# Substitutions in an antibody Fv directed at an acyl carrier protein

The target is an acyl carrier protein from Actinomycetes.

Target sequence: MYDQIKHLLVSAFHVDVAEVAPEASLEDLGLDSLDIVELAWALETELRVRITDDELAELQQVSAIVQLAQERAANVV

Starting Fv, numbered sequentially along each chain: VH: QVQLVESGGGVVQPGGSLRLSCAASGFTFSNSAMHWVRQVPGKGLEWVAIIGRRGGLRYYADSVQGRFTISRDNSKKTLFLRMNSLRAEDTAVYYCAKFDSGGKVIDYWGQGTLVTVSS VL: DIQMTQSPSTLSASVGDRVTITCRASQGIDDYLAWYQQKPGKAPKLLIYKASNLYSGVPSRFSGSGSGTEFTLTITSLQPEDFATYYCQQNIFGPTFGQGTKVEIK

The predicted pose of the binder on its target:
């Protein structure tokens, strides 16, 4: 999950791969509110995980987002 | 004043191709995701595709996946839809639509361009 | 995929009537719902965003309510210019539209 979200941040949002770390916030990575809406769409479309832009904005931290994504992916049977 | 002007519609045979264009003005084009939405005359609205503000995210409705390609040129403030392998069910008015991230909604629509796929 | 179902499909009403259009989502979408008005031969226009917020320039006789899976568009005191087709749209997981509700003169 972490590697998938990292890949998405780098490829679709042009985040520097060296800046992606579990403790990094979306704001620190240069994502603004416009980008966070698009990230929510990408998580559902590419990873089949539903996390809204409001939830992403609240969580901010990559590790927290990865944890929530893992929890919601594990609940899909 | 936001303006979206579609062009490139016309009549094409099944299996043919068309490219639609949408010229945008009155807003910072590179700050908005953009949609294509279509409507069969007399019928409801159907979302077709979205492209992210940077051009890196592109998603399609299942009905057009693999046949249509959305793209944008931010320097020319232009949105595109390349339509290949056209089918009769693709006959519709195609709207260019601007996404507003603040309201999480399409806030402006073009006037549309008609695509007719008939033999 | 989140399906949006509108009811009724067609509604006959007179000027001055209060009309209510319902939109149901197949899954919870919080307040990520918009309402559009479309007149024949014209592009849709935004009325309501985030379920209940009136878009700029839209008359106050329009209102939206609801959250989760059930949403309502209300027109108090229907006017001649309000005879149109109305669409709901969700924008939480890939946009999808309702089938539309045509409001016709009685």
């Amino acid at each position: 999950m972490y590697d998938q979200i990292k890949h998405l941040l780098v490829s679709a949002f042009h985040v520097d791969v060296a800046e992606v770390a579990p403790e990094a916030s979306l704001e620190d990575l240069g994502l603004d509110s416009l980008d966070i809406v698009e990230l929510a769409w990408a998580l559902e479309t590419e990873l089949r995980v539903r996390i809204t832009d409001d939830e992403l904005a609240e969580l901010q931290q990559v590790s927290a987002i990865v944890q929530l994504a893992q929890e919601r992916a594990a609940n899909v049977v | 004043q936001v303006q979206l002007v579609e062009s490139g519609g016309g009549v094409v045979q099944p299996g043919g191709s068309l490219r639609l264009s949408c010229a945008a003005s009155g807003f910072t084009f590179s700050n908005s995701a953009m949609h294509w939405v279509r409507q069969v005359p007399g019928k409801g609205l159907e979302w077709v595709a979205i492209i992210g503000r940077r051009g890196g995210l592109r998603y399609y409705a299942d009905s057009v996946q693999g046949r249509f390609t959305i793209s944008r040129d931010n320097s020319k403030k232009t949105l595109f839809l390349r339509m290949n392998s056209l089918r009769a069910e693709d006959t519709a008015v195609y709207y260019c639509a601007k996404f507003d991230s603040g309201g999480k909604v399409i806030d402006y629509w073009g006037q549309g361009t008609l695509v007719t796929v008939s033999s | 995929d989140i399906q949006m179902t509108q009811s009724p499909s067609t509604l006959s009403a007179s000027v001055g009537d209060r009309v209510t259009i319902t939109c149901r989502a197949s899954q919870g979408i919080d307040d990520y719902l918009a309402w559009y008005q479309q007149k024949p031969g014209k592009a849709p226009k935004l009325l309501i965003y985030k379920a209940s917020n009136l878009y700029s320039g839209v008359p106050s006789r329009f209102s939206g309510s609801g959250s989760g899976t059930e949403f309502t568009l209300t027109i108090t005191s229907l006017q001649p210019e309000d005879f149109a087709t109305y669409y709901c749209q969700q924008n939480i997981f890939g946009p999808t539209f309702g089938q539309g509700t045509k409001v016709e003169i009685k």

All structures and binding effects described here are computed predictions, and none has been measured.

## 1. Heavy Arg53Met, Arg54Trp, Leu57Phe and Lys104Arg

Heavy Arg53 forms salt bridges with target Asp32 and Asp35, heavy Arg54 with Asp35, and heavy Lys104 with Asp53 and Asp54. Heavy Leu57 rests against target Ala12, Phe13, Glu38 and Ala42. Introduced together, the four substitutions are a large predicted setback for binding. No reliable pose emerges, plausibly because the acidic patch loses both arginines. The starting design remains the reference, meaning the best design so far.

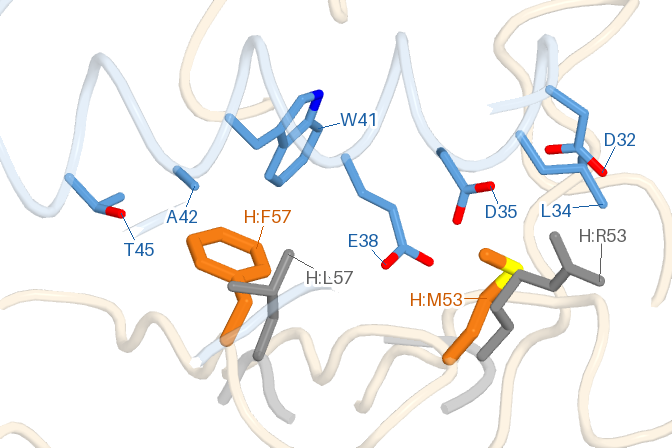
Heavy Leu57Phe and Arg53Met near target Asp32, Asp35, Glu38 and Ala42, with old side chains gray, new ones orange and target residues blue. The close-ups each come from a single predicted structure, whose polar contacts are dashed; the description keeps to bonds found in a majority of the models.

## 2. Heavy Gly52Arg and Arg53Lys

In CDR-H2, heavy Gly52 grazes target Glu38, beside the salt-bridging heavy Arg53. The pair of substitutions is expected to leave the Fv binding far less tightly. The variant cannot be placed with confidence despite its added positive charge, suggesting that fit matters as well as charge.

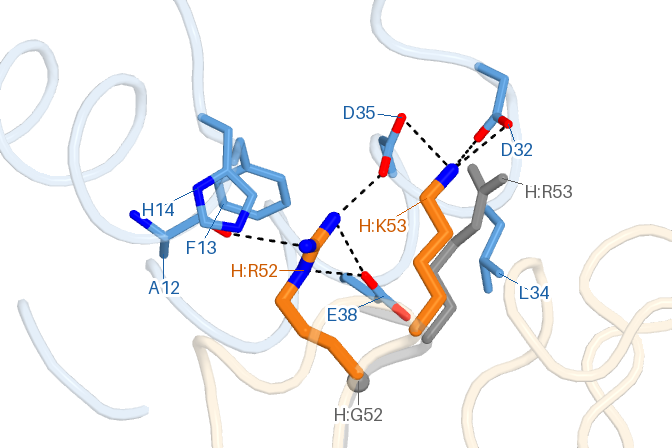
Heavy Arg53Lys and Gly52Arg near target Asp32, Asp35 and Glu38.

## 3. Heavy Phe99Asp

Heavy Phe99, in CDR-H3, lies against target Val37 and Trp41. Assessed for binding, the aspartate variant is predicted to bind less strongly than the reference. Heavy Asp99 makes no lasting contact, and heavy Asn31 and Ser101 leave target Leu34. A new salt bridge from light Lys50 to target Asp54 apparently cannot replace the hydrophobic packing.

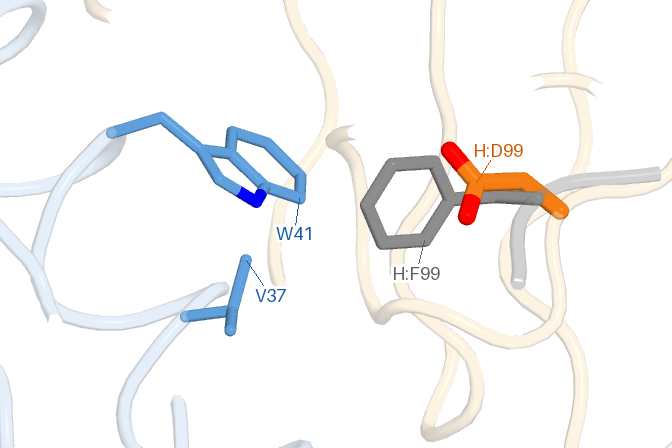
Heavy Phe99Asp near target Val37 and Trp41.

## 4. Heavy Arg54Lys, Tyr59Ser, Phe99Leu and Ser101Arg

Heavy Arg54 meets target Phe13, His14 and Asp35, while heavy Tyr59, Phe99 and Ser101 line the target helix from Leu34 to Glu46. If these substitutions are applied, predicted binding goes down. Heavy Lys54 keeps only target His14, heavy Ser59 hydrogen-bonds to Thr45 and Glu46, heavy Leu99 disengages, and heavy Arg101 brushes Leu34. Lost aromatic packing and the lost Asp35 bridge may both contribute.

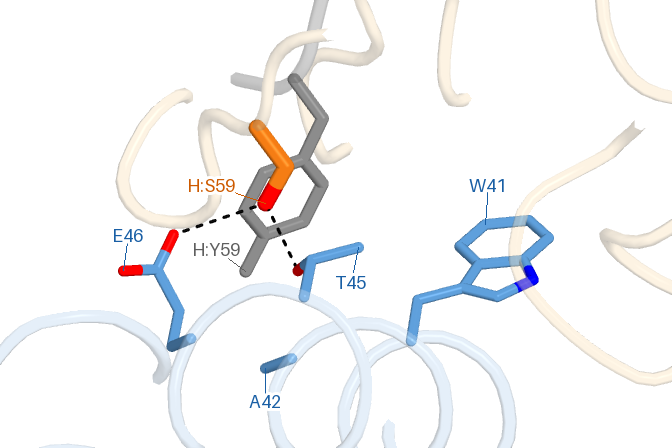
Heavy Tyr59Ser near target Trp41, Ala42, Thr45 and Glu46.

## 5. Heavy Tyr59Asn

Heavy Tyr59, in CDR-H2, covers target Trp41, Ala42, Thr45 and Glu46, hydrogen-bonding to the last. The prediction classes this substitution as strongly affinity-reducing. Asparagine retains only target Thr45, probably because it has neither the ring's breadth nor the hydroxyl's reach.

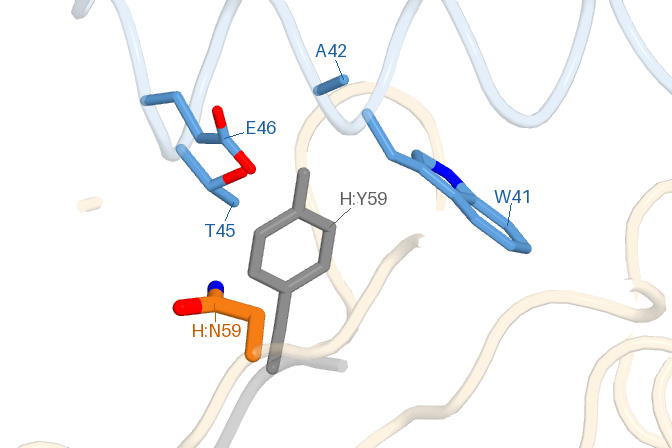
Heavy Tyr59Asn near target Trp41, Ala42, Thr45 and Glu46.

## 6. Light Phe93Trp

Light Phe93, in CDR-L3, leans on target Glu44 and Arg50. Introduced here, tryptophan is a neutral change for predicted binding and is not kept. It holds target Glu44 and trades Arg50 for Arg48, so either ring seems adequate.

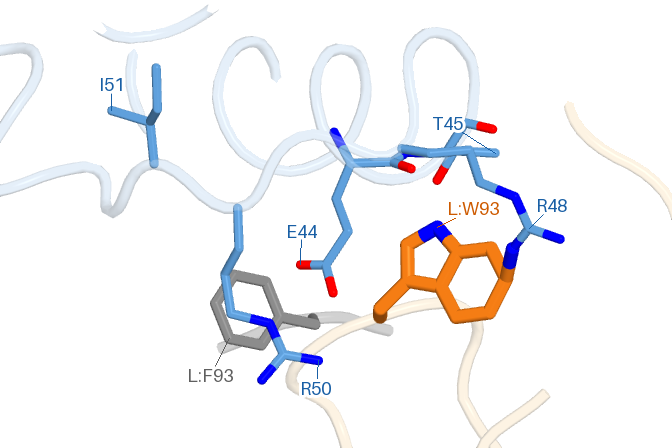
Light Phe93Trp near target Glu44, Arg48 and Arg50.

## 7. Heavy Gly56Ala and Ser101His

Heavy Gly56 in CDR-H2 just reaches target Ala12, and heavy Ser101 in CDR-H3 touches Leu34. These substitutions are expected to leave the Fv binding more tightly, and the variant becomes the reference. The alanine packs against target Ala12, while the histidine spans Leu34 and Val37 and hydrogen-bonds to Glu38. Either gain may outweigh the losses elsewhere, which include the hydrogen bond from light Tyr32 to target Asp53.

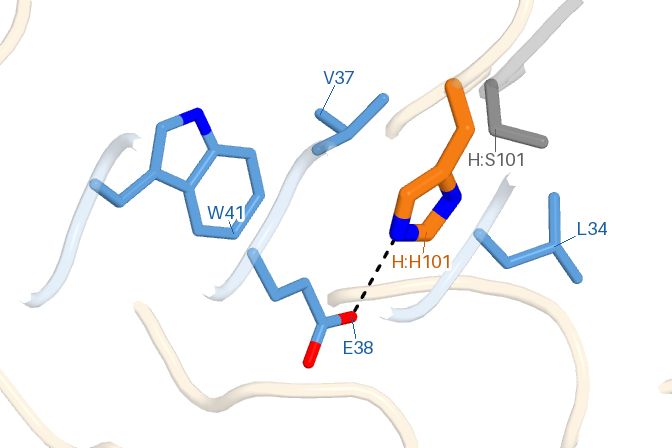
Heavy Ser101His near target Leu34, Val37 and Glu38.

## 8. Heavy Asn31Arg and Lys104Gln

Heavy Asn31 in CDR-H1 touches target Leu34, and heavy Lys104 in CDR-H3 pairs with Asp53. When binding is computed, the variant binds about as strongly as the reference, which stays. The arginine scarcely reaches target Leu34, while the glutamine contacts Val37 and hydrogen-bonds to Asp53, perhaps compensating for the salt bridge.

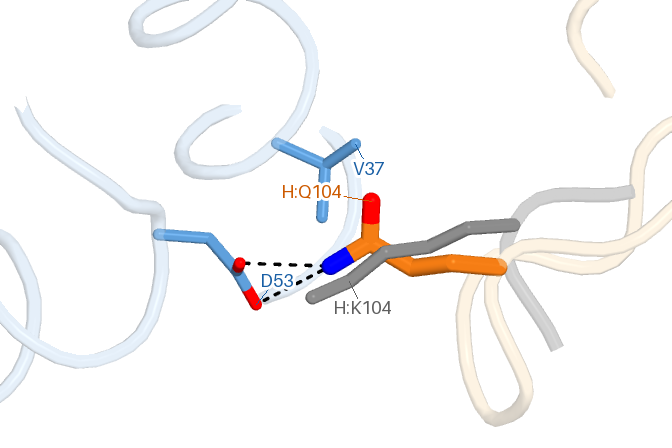
Heavy Lys104Gln near target Val37 and Asp53.

## 9. Light Tyr32Leu

Light Tyr32, in CDR-L1, now only skims target Thr52 and Asp53. If leucine replaces it, predicted binding goes up, and the substitution is carried forward. Leucine makes no stable target contact, so the contacts do not explain the gain.

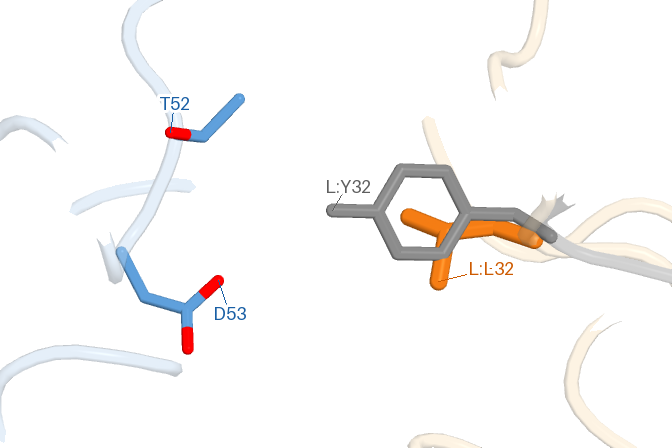
Light Tyr32Leu near target Thr52 and Asp53.

## 10. Heavy Phe99Tyr with light Tyr55Trp, Ile92Pro and Gly94Leu

Heavy Phe99 contacts target Trp41 and light Ile92 contacts Arg50, whereas light Tyr55 and Gly94 have no consistent target partner. The set is classed as affinity-enhancing in the prediction and joins the reference. Heavy Tyr99 keeps target Trp41, light Leu94 grazes Thr45, and light Trp55 and Pro92 make no lasting contact. The contacts offer no clear cause, and no single substitution can be credited.

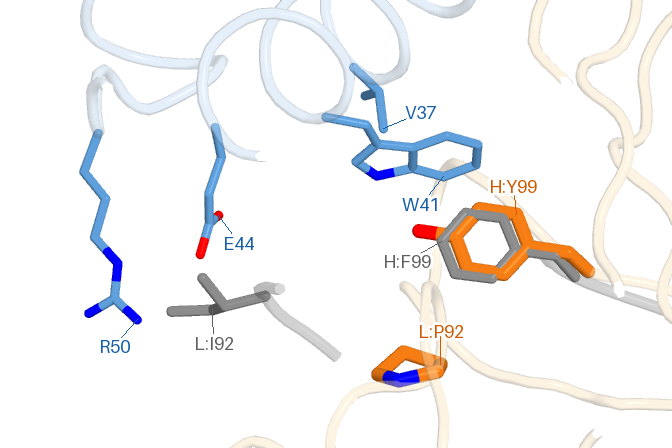
Heavy Phe99Tyr and light Ile92Pro near target Trp41 and Arg50.

## 11. Heavy Arg53Val and Arg54Val

Between them, these arginines bridge to target Asp32 and Asp35 and lie against Phe13, His14, Leu34 and Glu38. Introduced into the reference, the valines are a severe setback for modelled binding. No dependable pose results, probably because short, neutral side chains cannot engage the aspartates.

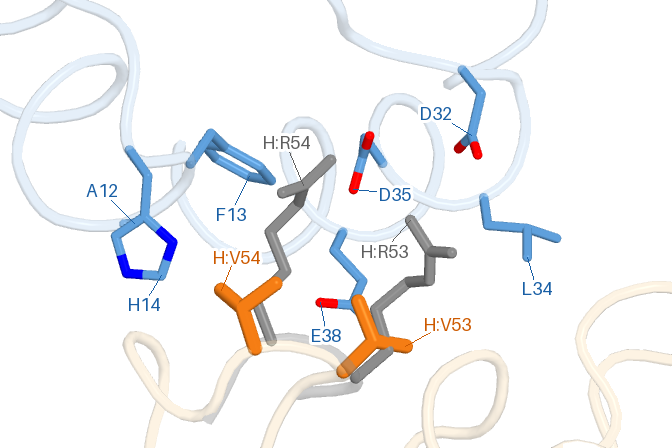
Heavy Arg53Val and Arg54Val, laid onto the earlier design's pose, near target Phe13, His14, Asp32 and Asp35.

## 12. Heavy Tyr99Gly

Heavy Tyr99 rests on target Trp41. Glycine is expected to leave the Fv binding much less tightly. That contact vanishes, and heavy His101 loses target Val37 and Glu38, suggesting that the ring also supports the shape of CDR-H3.

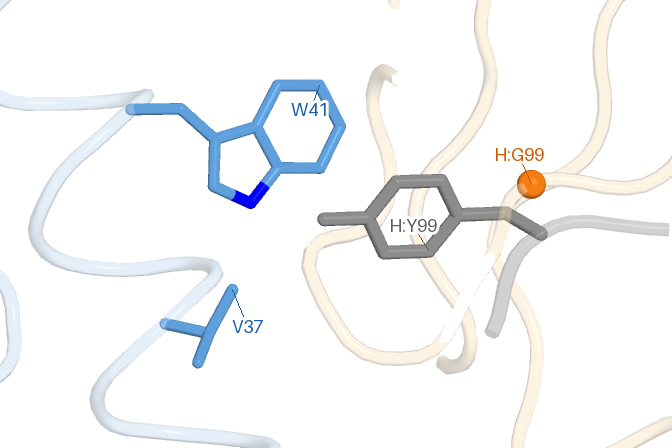
Heavy Tyr99Gly near target Val37 and Trp41.

## 13. Heavy Ala33Arg, Arg53Ile and Tyr59Arg with light Phe93Ile

Heavy Ala33 and light Phe93 now both touch target Trp41, heavy Arg53 engages Asp32 and Asp35, and heavy Tyr59 meets Thr45 and Glu46. Assessed computationally, the variant binds far less strongly than the reference. Its pose is uncertain, although lost salt bridges and crowding at target Trp41 are plausible causes.

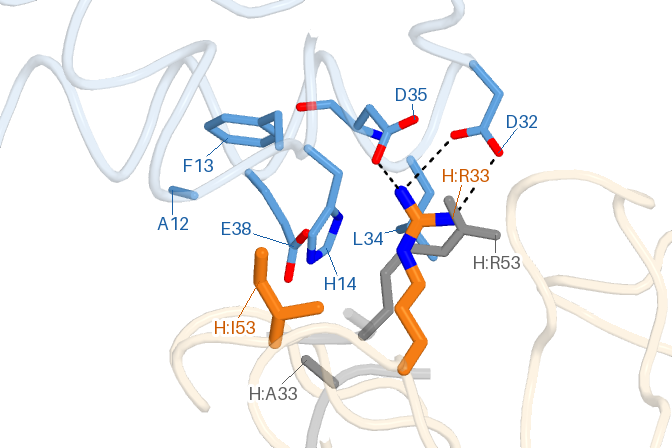
Heavy Arg53Ile and Ala33Arg near target Asp32, Asp35 and Glu38.

## 14. Heavy Gly103Leu

Heavy Gly103, in CDR-H3, has no persistent target contact. If leucine is placed here, predicted binding rises, and the variant becomes the reference. Leucine likewise finds no steady partner, leaving the gain unexplained by contacts, though it may restrain the loop.

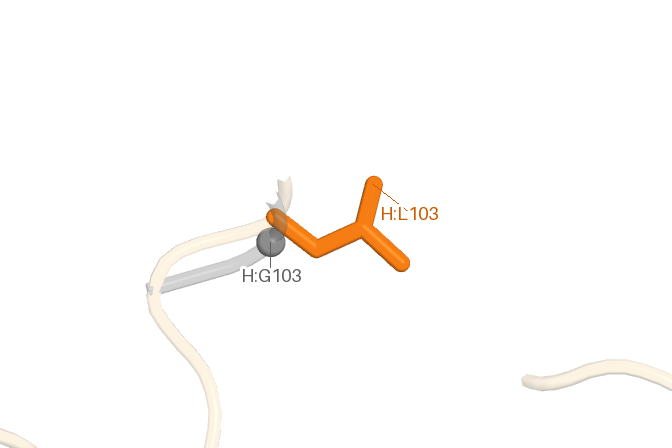
Heavy Gly103Leu, with no target residue close enough to be drawn.

## 15. Heavy Asn31Trp and Tyr59Ser

Heavy Asn31 touches target Leu34, and heavy Tyr59 holds Thr45 and Glu46. The prediction marks the pair as strongly affinity-reducing. The tryptophan keeps target Leu34, but the serine shifts to hydrogen-bond with Trp41, which loses its contacts with heavy Ala33 and Tyr99. Removal of the tyrosine is the likelier cause, given trial 5, but is not isolated here.

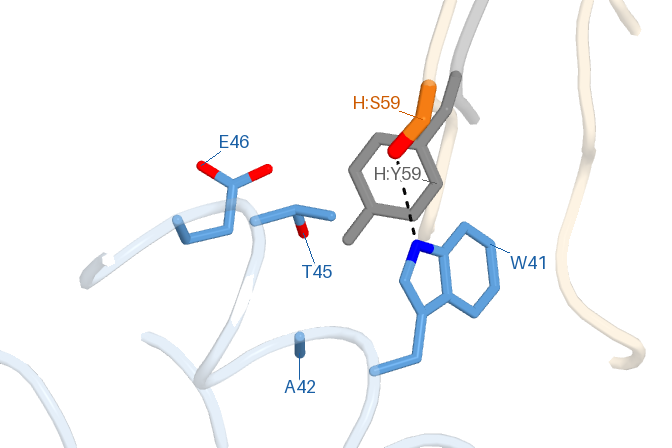
Heavy Tyr59Ser near target Trp41, Thr45 and Glu46.

## 16. Heavy Arg53Pro

Besides its salt bridges, heavy Arg53 contacts target Leu34 and makes a backbone hydrogen bond to Glu38. Introduced alone, proline is a large predicted setback for binding. It touches target Glu38 and Trp41, while heavy Arg54 loses Phe13 and heavy His101 loses Glu38. Proline has neither a charge nor a backbone NH, which probably explains the decline.

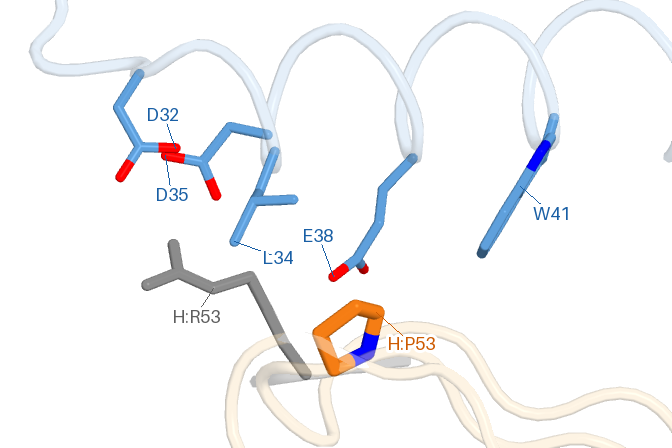
Heavy Arg53Pro near target Asp32, Asp35, Glu38 and Trp41.

## The final design and what the predictions favor

The best design is the reference from trial 14, predicted to bind far better than the start, with a confidently modelled interface. It carries heavy Gly56Ala, Phe99Tyr, Ser101His and Gly103Leu, and light Tyr32Leu, Tyr55Trp, Ile92Pro and Gly94Leu.

Final sequence: VH: QVQLVESGGGVVQPGGSLRLSCAASGFTFSNSAMHWVRQVPGKGLEWVAIIGRRGALRYYADSVQGRFTISRDNSKKTLFLRMNSLRAEDTAVYYCAKYDHGLKVIDYWGQGTLVTVSS VL: DIQMTQSPSTLSASVGDRVTITCRASQGIDDLLAWYQQKPGKAPKLLIYKASNLWSGVPSRFSGSGSGTEFTLTITSLQPEDFATYYCQQNPFLPTFGQGTKVEIK

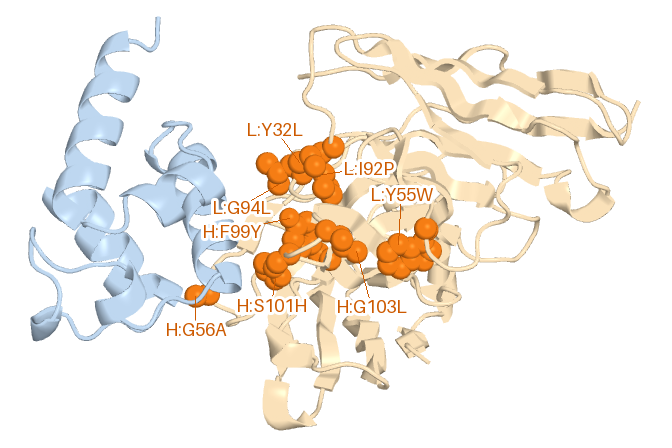
The final complex, with the target pale blue, the binder pale orange and side chains that differ from the start as orange spheres.

The predictions favor an interface carried by CDR-H2 and CDR-H3. Arginine at heavy 53 suits target Asp32 and Asp35, probably aided by heavy Arg54, which is never changed alone. Tyrosine at heavy 59 supplies packing and a hydrogen bond at target Thr45 and Glu46. An aromatic ring at heavy 99 meets target Trp41, alongside heavy Ala33, heavy Ile50 and light Phe93.

Around this core, the predictions favor heavy Ala56 and His101 as a pair, and leucine at light 32 and heavy 103 despite their lack of steady contact. Light 93 accepts a larger ring, and the heavy Lys104 salt bridge appears replaceable. The changes to avoid are replacing the CDR-H2 arginines, shortening heavy Tyr59 and removing the ring at heavy 99.